Q: The target is a TetR family transcriptional regulator from Cupriavidus.

Target sequence: MASPASNTATPSHRPPQRMTRRGEEKRALILSTAADMFLEHGYDGVSLDDIVKACGGSKTNVYSFFGGKDGLFVAVVERLCDRFLEKTEKGVDVSHCDAAQGLDKIAHSFLQSLLEERHLAFLRLIFAESRRFPALGKAWYTRGPAATCAYVAAFLGSQQAKGTRLSASPEVSARLFHGMVLASVLHRTLATGIRPDDSEIDALVRDAVAVIVPAIDAGAPSAVPRKR

Starting nanobody: QLQLQESGPGLVKPSETLSLTCTVSGGSTNTLTHYWGWIRQPPGKGLEWIGDISHNVIARYNPSLENRVTISVDTSKNQFSLKLSSVTAADTAVYYCARARRDGSPLLGFDVRGQGTLVTVSS

The two are predicted to dock like this:
Amino acid sequence: MASPASNTATPSHRPPQRMTRRGEEKRALILSTAADMFLEHGYDGVSLDDIVKACGGSKTNVYSFFGGKDGLFVAVVERLCDRFLEKTEKGVDVSHCDAAQGLDKIAHSFLQSLLEERHLAFLRLIFAESRRFPALGKAWYTRGPAATCAYVAAFLGSQQAKGTRLSASPEVSARLFHGMVLASVLHRTLATGIRPDDSEIDALVRDAVAVIVPAIDAGAPSAVPRKR
Amino acid sequence: QLQLQESGPGLVKPSETLSLTCTVSGGSTNTLTHYWGWIRQPPGKGLEWIGDISHNVIARYNPSLENRVTISVDTSKNQFSLKLSSVTAADTAVYYCARARRDGSPLLGFDVRGQGTLVTVSS
């Protein structure tokens, strides 16, 4: 019988199915509770006792599920990355877009997710703790910016295969686009708390798209019209 | 809806490389939230996770296989693949390609699976 539930589809990295349903619910509750607490108080401001008191679990659960507070912290980072990516992807449908339209949608969705207060708190936590916890920084980078950059690269690769002209290879174009759209906004917002308004975001995205997908032969306005 | 279909040789000689491809239809392999993976079931035994990958960025492999296995995604063809080198008779199994969702819940596991393809390792 080929029941995935009875055979455990991935036995080497996932807990058993039936006992795991109750255990998984408890694991998820510990994760969500810990995420809120770490975001508010930082790593050192939260004890395992605080977490289990808030969610009704036990220290034994934390050790068996996560290997202790450090393992829990990394799992929280991974969970939050996955949640932010879910929100981002839900807001993006590029299946019928040309390159410029798709990049525009992708950039607006990335920025909308990034500028949520919970996401900014998460980034502050990562940058505060990543030097002390290199595994946490690596987990964030891999599941966050590397993943979103790869998503852009794959989209641009598909557009190039359809004949779209890009300023550089899909991989280089994605890195440049990702940086142009996200880094300067992050520097200002993380440093000052000042968030760009919608018109600033629209202008930034429009300019970044134009750099990556220049409208040269097929519809480019003359970039330097004579009467300018 | 999303469908997965395995393809590749059903017979592989010992010491050679097993190579399978999974073609995805009704959805895109370019995703932020899913992993693309392989599992197998040797005759008379339970399912064994081989590995999974997201955007060629995050690859995870079963430790018992990790020195012989490579999983990759070709988003332009909407496919992902498995290569398992240096095969022996112990690698004879039904191989399934699958999609997994990572949302912080390990219970979700693989949520879409192909029908499976038997690969026999034999002289």

A: Every structure here, and every gain, loss or lack of change, is a computational estimate rather than a measurement.

Q: Numbering each chain sequentially, what happens with R101->N and R102->D in the binder's CDR3?

A: R101 forms a salt bridge with target E86, while R102 lies against target D82 and the like-charged R143. Predicted binding is much weaker, and the variant has no reliable placement. Making the loop more negative beside two target acids may cause repulsion, though neither edit can be blamed alone.

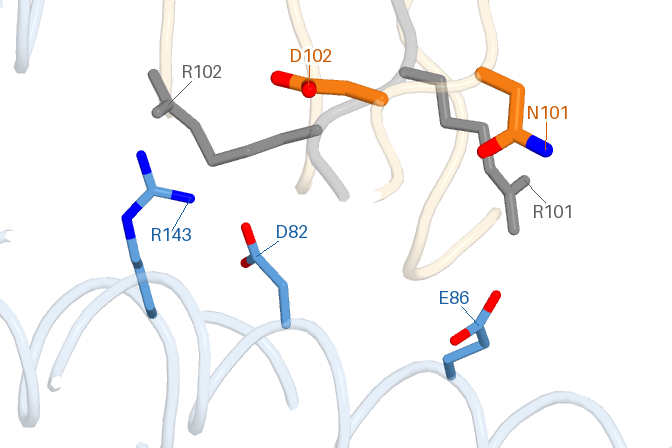
R101->N and R102->D near target D82, E86 and R143, with old side chains gray, new ones orange and target residues blue. Throughout, dashed lines are the polar contacts of just the one model drawn; the discussion ignores those that don't recur across predictions.

Q: What about N30->Y in CDR1 with L107->K in CDR3?

A: N30 rests on target Y151 and A154 and hydrogen-bonds to the Y151 backbone; L107 contacts target T20, R21 and E24. The pair is computed to be strongly unfavorable. No dependable pose emerges, so crowding by the tyrosine and repulsion between lysine and target R21 are only possibilities.

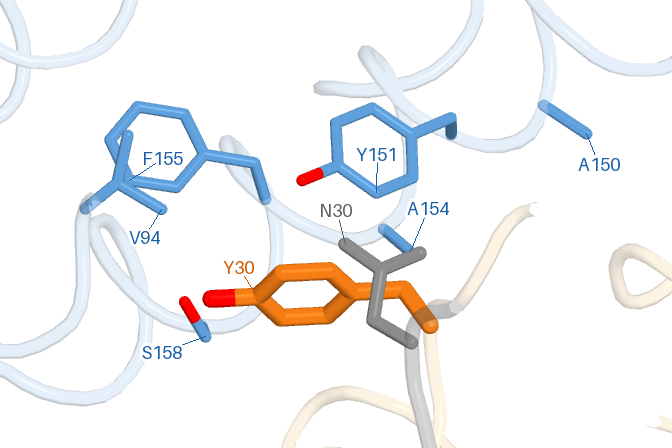
N30->Y beside target Y151, A154 and F155.

Q: And T33->N in CDR1 with P106->K in CDR3?

A: T33 touches target E86 and hydrogen-bonds to E89, and P106 leans on target E24. This variant comes out behind in the prediction. N33 meets target L85 and E86 and bonds to E89 through its backbone, while K106 only grazes target M19 and R27. The binder shifts, losing its T31 hydrogen bond to target E89 and its R101 salt bridge, and new CDR3 contacts apparently do not compensate.

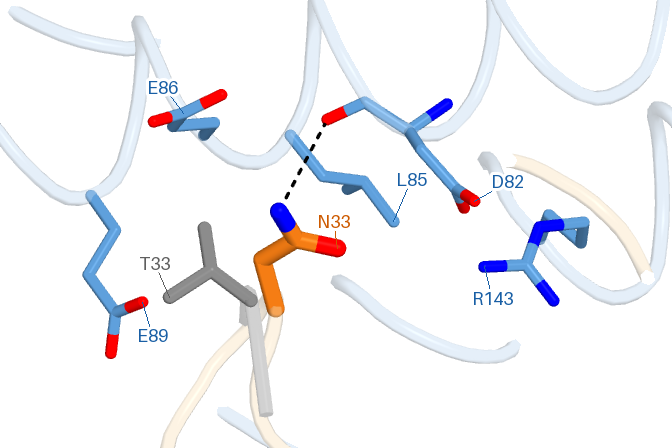
T33->N with target L85, E86 and E89.

Q: How do R101->Q and G109->A in CDR3 fare?

A: R101 pairs with target E86, and G109 has no lasting contact. The edits are predicted to be neutral, so the parent sequence stays. Neither new residue holds onto the target in the shifted pose, which suggests that the salt bridge is dispensable.

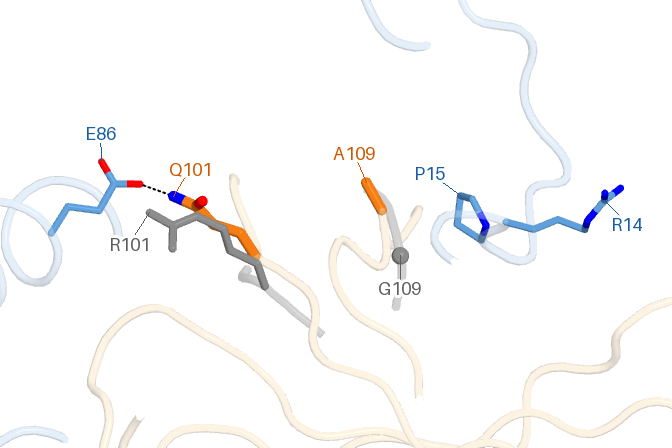
R101->Q and G109->A with target R14, P15 and E86.

Q: What does N30->F do alongside I58->Y in CDR2?

A: N30 sits against target Y151 and A154, and I58 against target T142 and R143. The combination is predicted to destabilize the complex greatly, leaving no trustworthy pose. An aromatic ring may be too bulky at binder position 30, but both variants that put one there carry another edit.

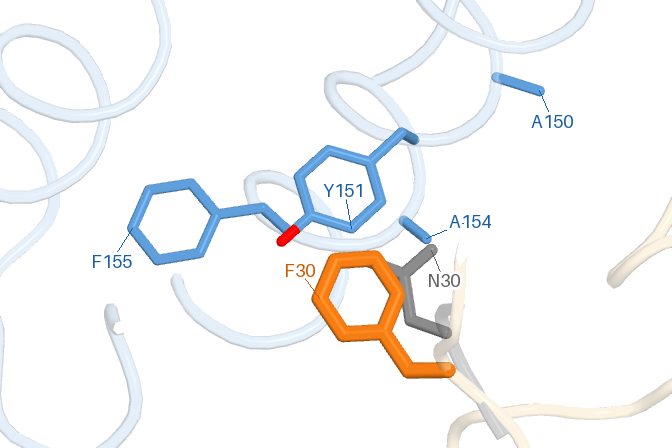
N30->F near target A150, Y151, A154 and F155.

Q: What about S105->G on its own?

A: This CDR3 serine only brushes target E24. Predicted binding is about the same. Glycine makes no steady contact, and the pose moves, taking binder P106 and L107 off target E24. Those contacts seem to contribute little.

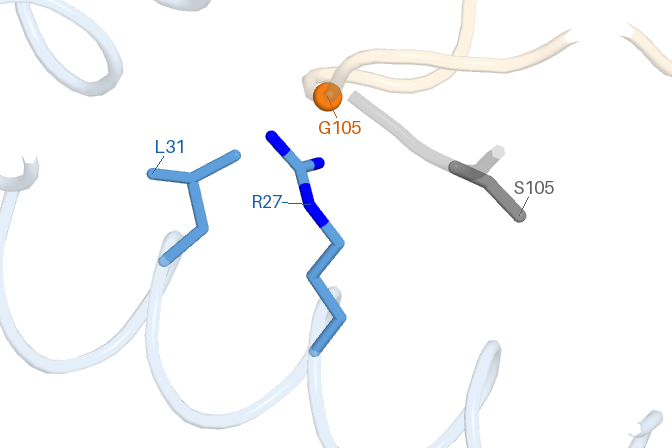
S105->G near target R27 and L31, with the old binder overlaid on the new pose.

Q: And L32->I in CDR1 with R60->S in CDR2?

A: L32 nestles among target L85, T88, E89, T148 and Y151, its backbone hydrogen-bonded to E89. R60 scarcely reaches target H13 and R14. The variant is predicted to be deleterious and cannot be placed with confidence. Isoleucine branches nearer the backbone and may fit the leucine site poorly, although the serine could also contribute.

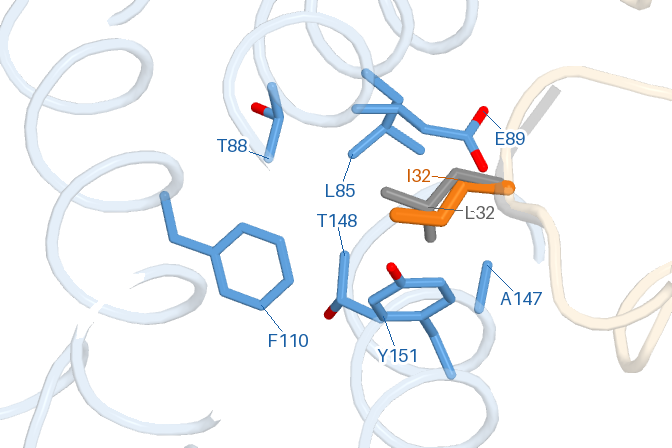
L32->I among target L85, T88, E89, T148 and Y151.

Q: What happens with T33->H alone?

A: T33 lies against target E86 and E89, hydrogen-bonding to the latter. The edit is computed to be unfavorable, with no reliable pose to inspect. A small hydroxyl-bearing side chain plausibly suits this spot against the helix better than a ring does.

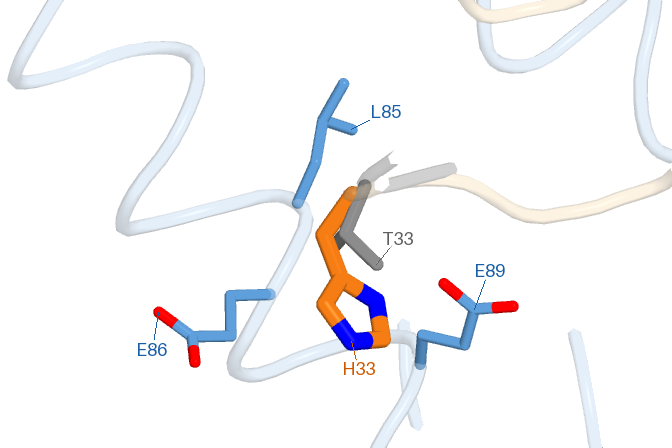
T33->H beside target L85, E86 and E89.

Q: And L32->V alone?

A: L32 fills the space between target L85, T88 and E89 on one side and T148 and Y151 on the other. This variant comes out far behind in the prediction, without a convincing pose. Valine is hydrophobic too, so leucine's reach and shape probably matter, consistent with the isoleucine variant.

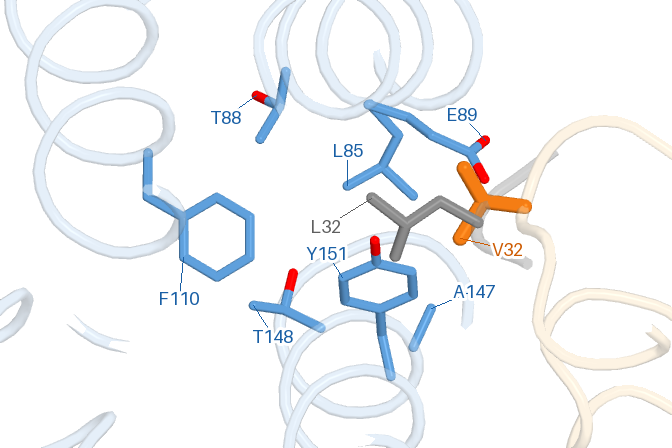
L32->V among target L85, T88, T148 and Y151.

Q: What does F110->D in the binder's CDR3 do?

A: That phenylalanine has no persistent target contact. The edit is predicted to be neutral. Aspartate makes none either, which may explain the tolerance, even though the pose shifts and binder I58, P106 and L107 lose some packing.

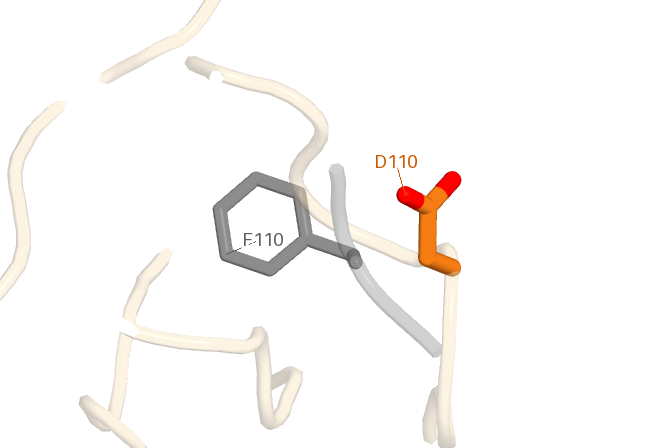
F110->D, with the old binder overlaid on the new pose and no target residue close enough to draw.

Q: How about L107->D?

A: L107 rests against target T20, R21 and E24. Predicted binding is essentially unchanged, and the starting design remains the parent sequence. D107 forms a salt bridge with target R21 in an altered pose, perhaps trading packing for a charge pair of similar worth.

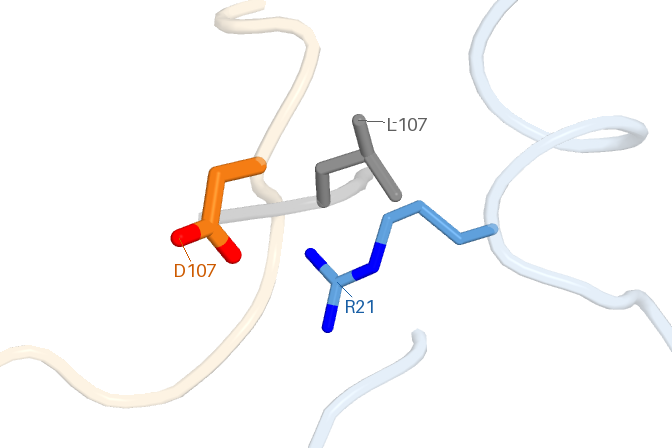
L107->D beside target R21, with the old binder overlaid on the new pose.

Q: And P106->Y?

A: P106 contacts only target E24. The edit is predicted to stabilize the complex and joins the parent sequence. Y106 spreads across target Q17, M19, E24 and R27, hydrogen-bonding to E24 and the M19 backbone. As the binder shifts, its D103 gains salt bridges with target R27 and R79, its G104 backbone bonds to target D82, and its R102 leaves the like-charged target R143. Both the broad ring and the better charge pairing probably help.

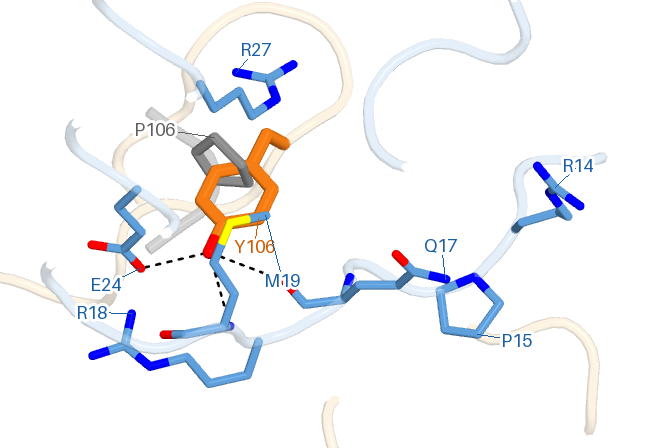
P106->Y with target Q17, M19, E24 and R27.

Q: On that parent sequence, what does H55->L in CDR2 do?

A: H55 makes only glancing contact with target A150. Predicted binding is stronger, and the edit is carried forward. L55 packs against target A147, A150 and Y151, a largely nonpolar patch that likely suits leucine better than polar histidine. Binder V57 also reaches target A146, and the binder's T33 backbone bonds to target E89.

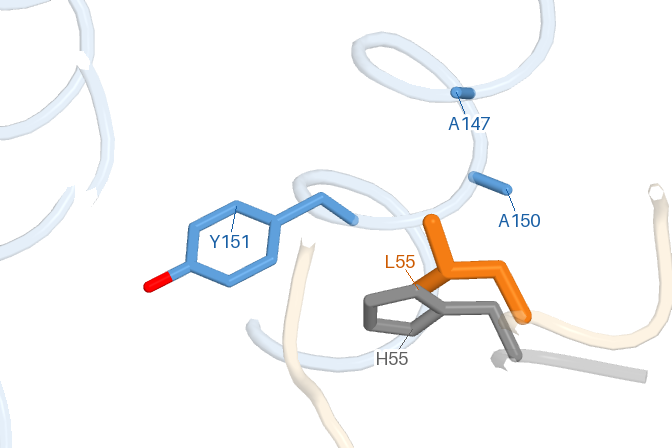
H55->L beside target A147, A150 and Y151.

Q: What about Y35->L in CDR1?

A: In the current parent sequence, Y35 hydrogen-bonds to target R143. The edit is computed to be unfavorable. Leucine makes no stable contact, the pose changes, and binder D103 loses its salt bridges to target R27 and R79. The tyrosine may help hold the arrangement that allows them.

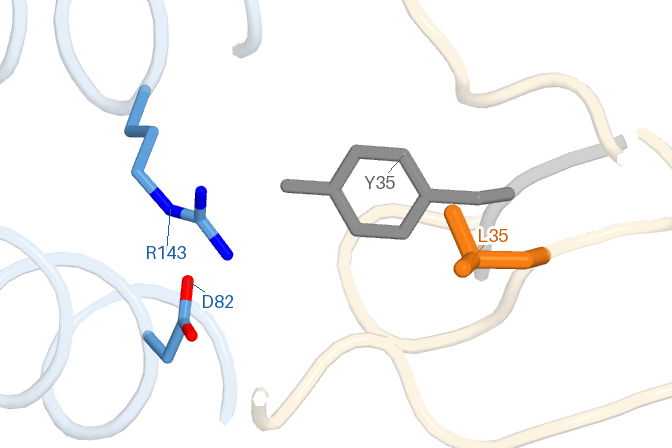
Y35->L near target D82 and R143.

Q: And Y35->F?

A: This removes the hydroxyl that bonds to target R143 but keeps the ring. It is predicted to be neutral, and the parent sequence retains tyrosine. F35 only skims R143 in a shifted pose. Set beside the leucine result, this suggests the ring matters more than the hydrogen bond.

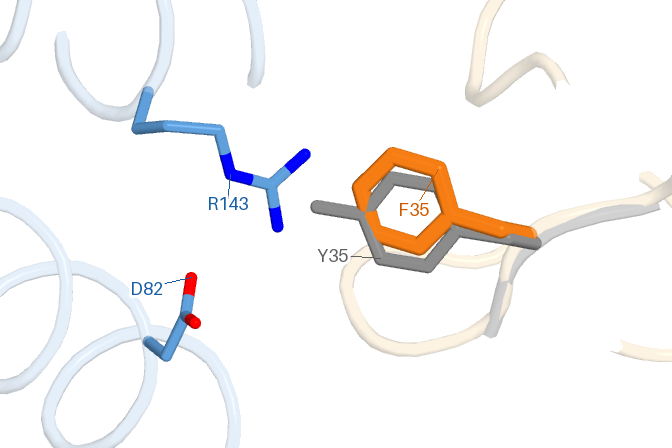
Y35->F near target D82 and R143.

Q: How does G109->N fare?

A: Binder G109 now lightly touches target H13 and P15. Predicted binding is weaker. Asparagine finds no steady partner, and the binder moves, losing the D103 salt bridges and the contact of L55 with target A150. This loop arrangement may need a small residue here; alanine is tolerated, though in an earlier parent sequence and with another edit.

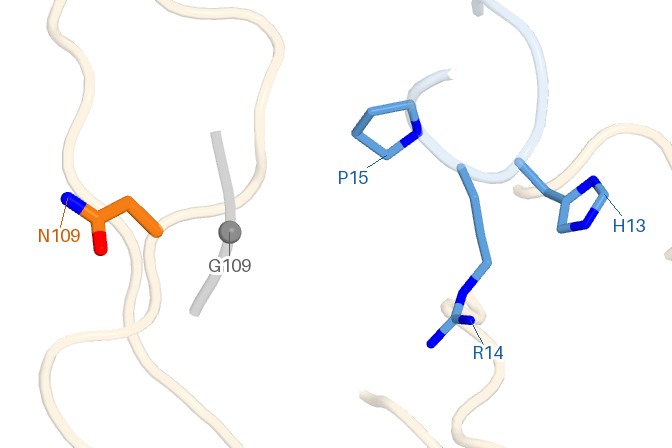
G109->N near target H13, R14 and P15.

Q: What about N30->L with R60->Y?

A: N30 touches target Y151 and A154 and bonds to the Y151 backbone, while R60 now sits near the like-charged target R143. The variant comes out ahead in the prediction, and both edits are kept. L30 packs against target Y151, A154 and F155, and Y60 hydrogen-bonds to R143, although the shifted binder loses its T33 backbone bond to target E89. Added nonpolar contact, relief of repulsion or both could account for the gain.

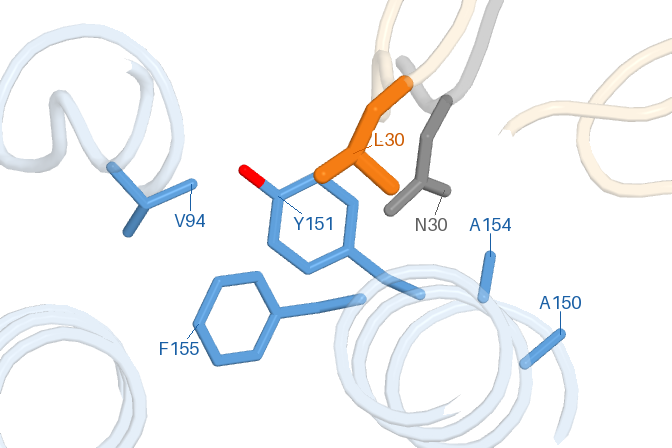
N30->L beside target Y151, A154 and F155.

Q: Which design is best overall?

A: It carries N30->L, H55->L, R60->Y and P106->Y. Its predicted binding is much stronger than the starting design's, and its interface is modelled with confidence.

Its sequence: QLQLQESGPGLVKPSETLSLTCTVSGGSTLTLTHYWGWIRQPPGKGLEWIGDISLNVIAYYNPSLENRVTISVDTSKNQFSLKLSSVTAADTAVYYCARARRDGSYLLGFDVRGQGTLVTVSS

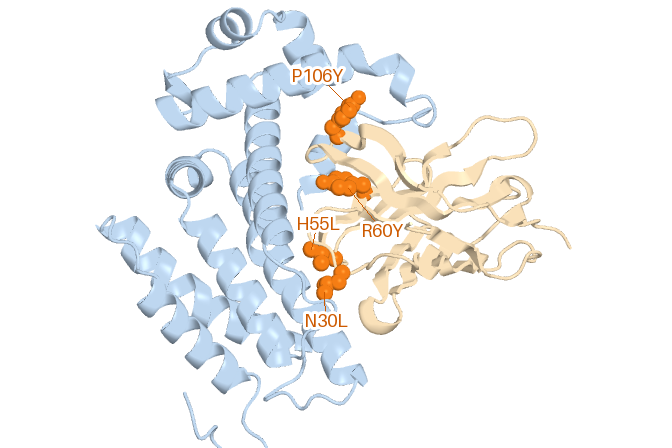
The whole final complex, with the target pale blue, the binder pale orange and side chains that differ from the start as orange spheres.

Q: What does this target want from a binder?

A: The predictions favor a CDR1 anchor, with leucine at binder position 32 between target L85 and Y151, and threonines at binder 31 and 33 hydrogen-bonding to target E89. Leucines at binder 55 and 30 extend the nonpolar contact along the target helix from A147 to F155. Near target R143, they favor an aromatic ring at binder 35 and tyrosine over arginine at binder 60, though the edits at 30 and 60 are supported only as a pair.

In CDR3, they favor tyrosine at 106 against target E24 and R27, in a pose where binder D103 pairs with target R27 and R79. Binder positions 101, 105, 107 and 110 appear tolerant, at least in the starting design.

The predictions disfavor valine at binder 32, histidine at 33, leucine at 35 and asparagine at 109. Paired edits also cast doubt on aromatics at binder 30, isoleucine at 32, asparagine at 33, and a swing toward negative charge at 101 and 102, beside target D82 and E86.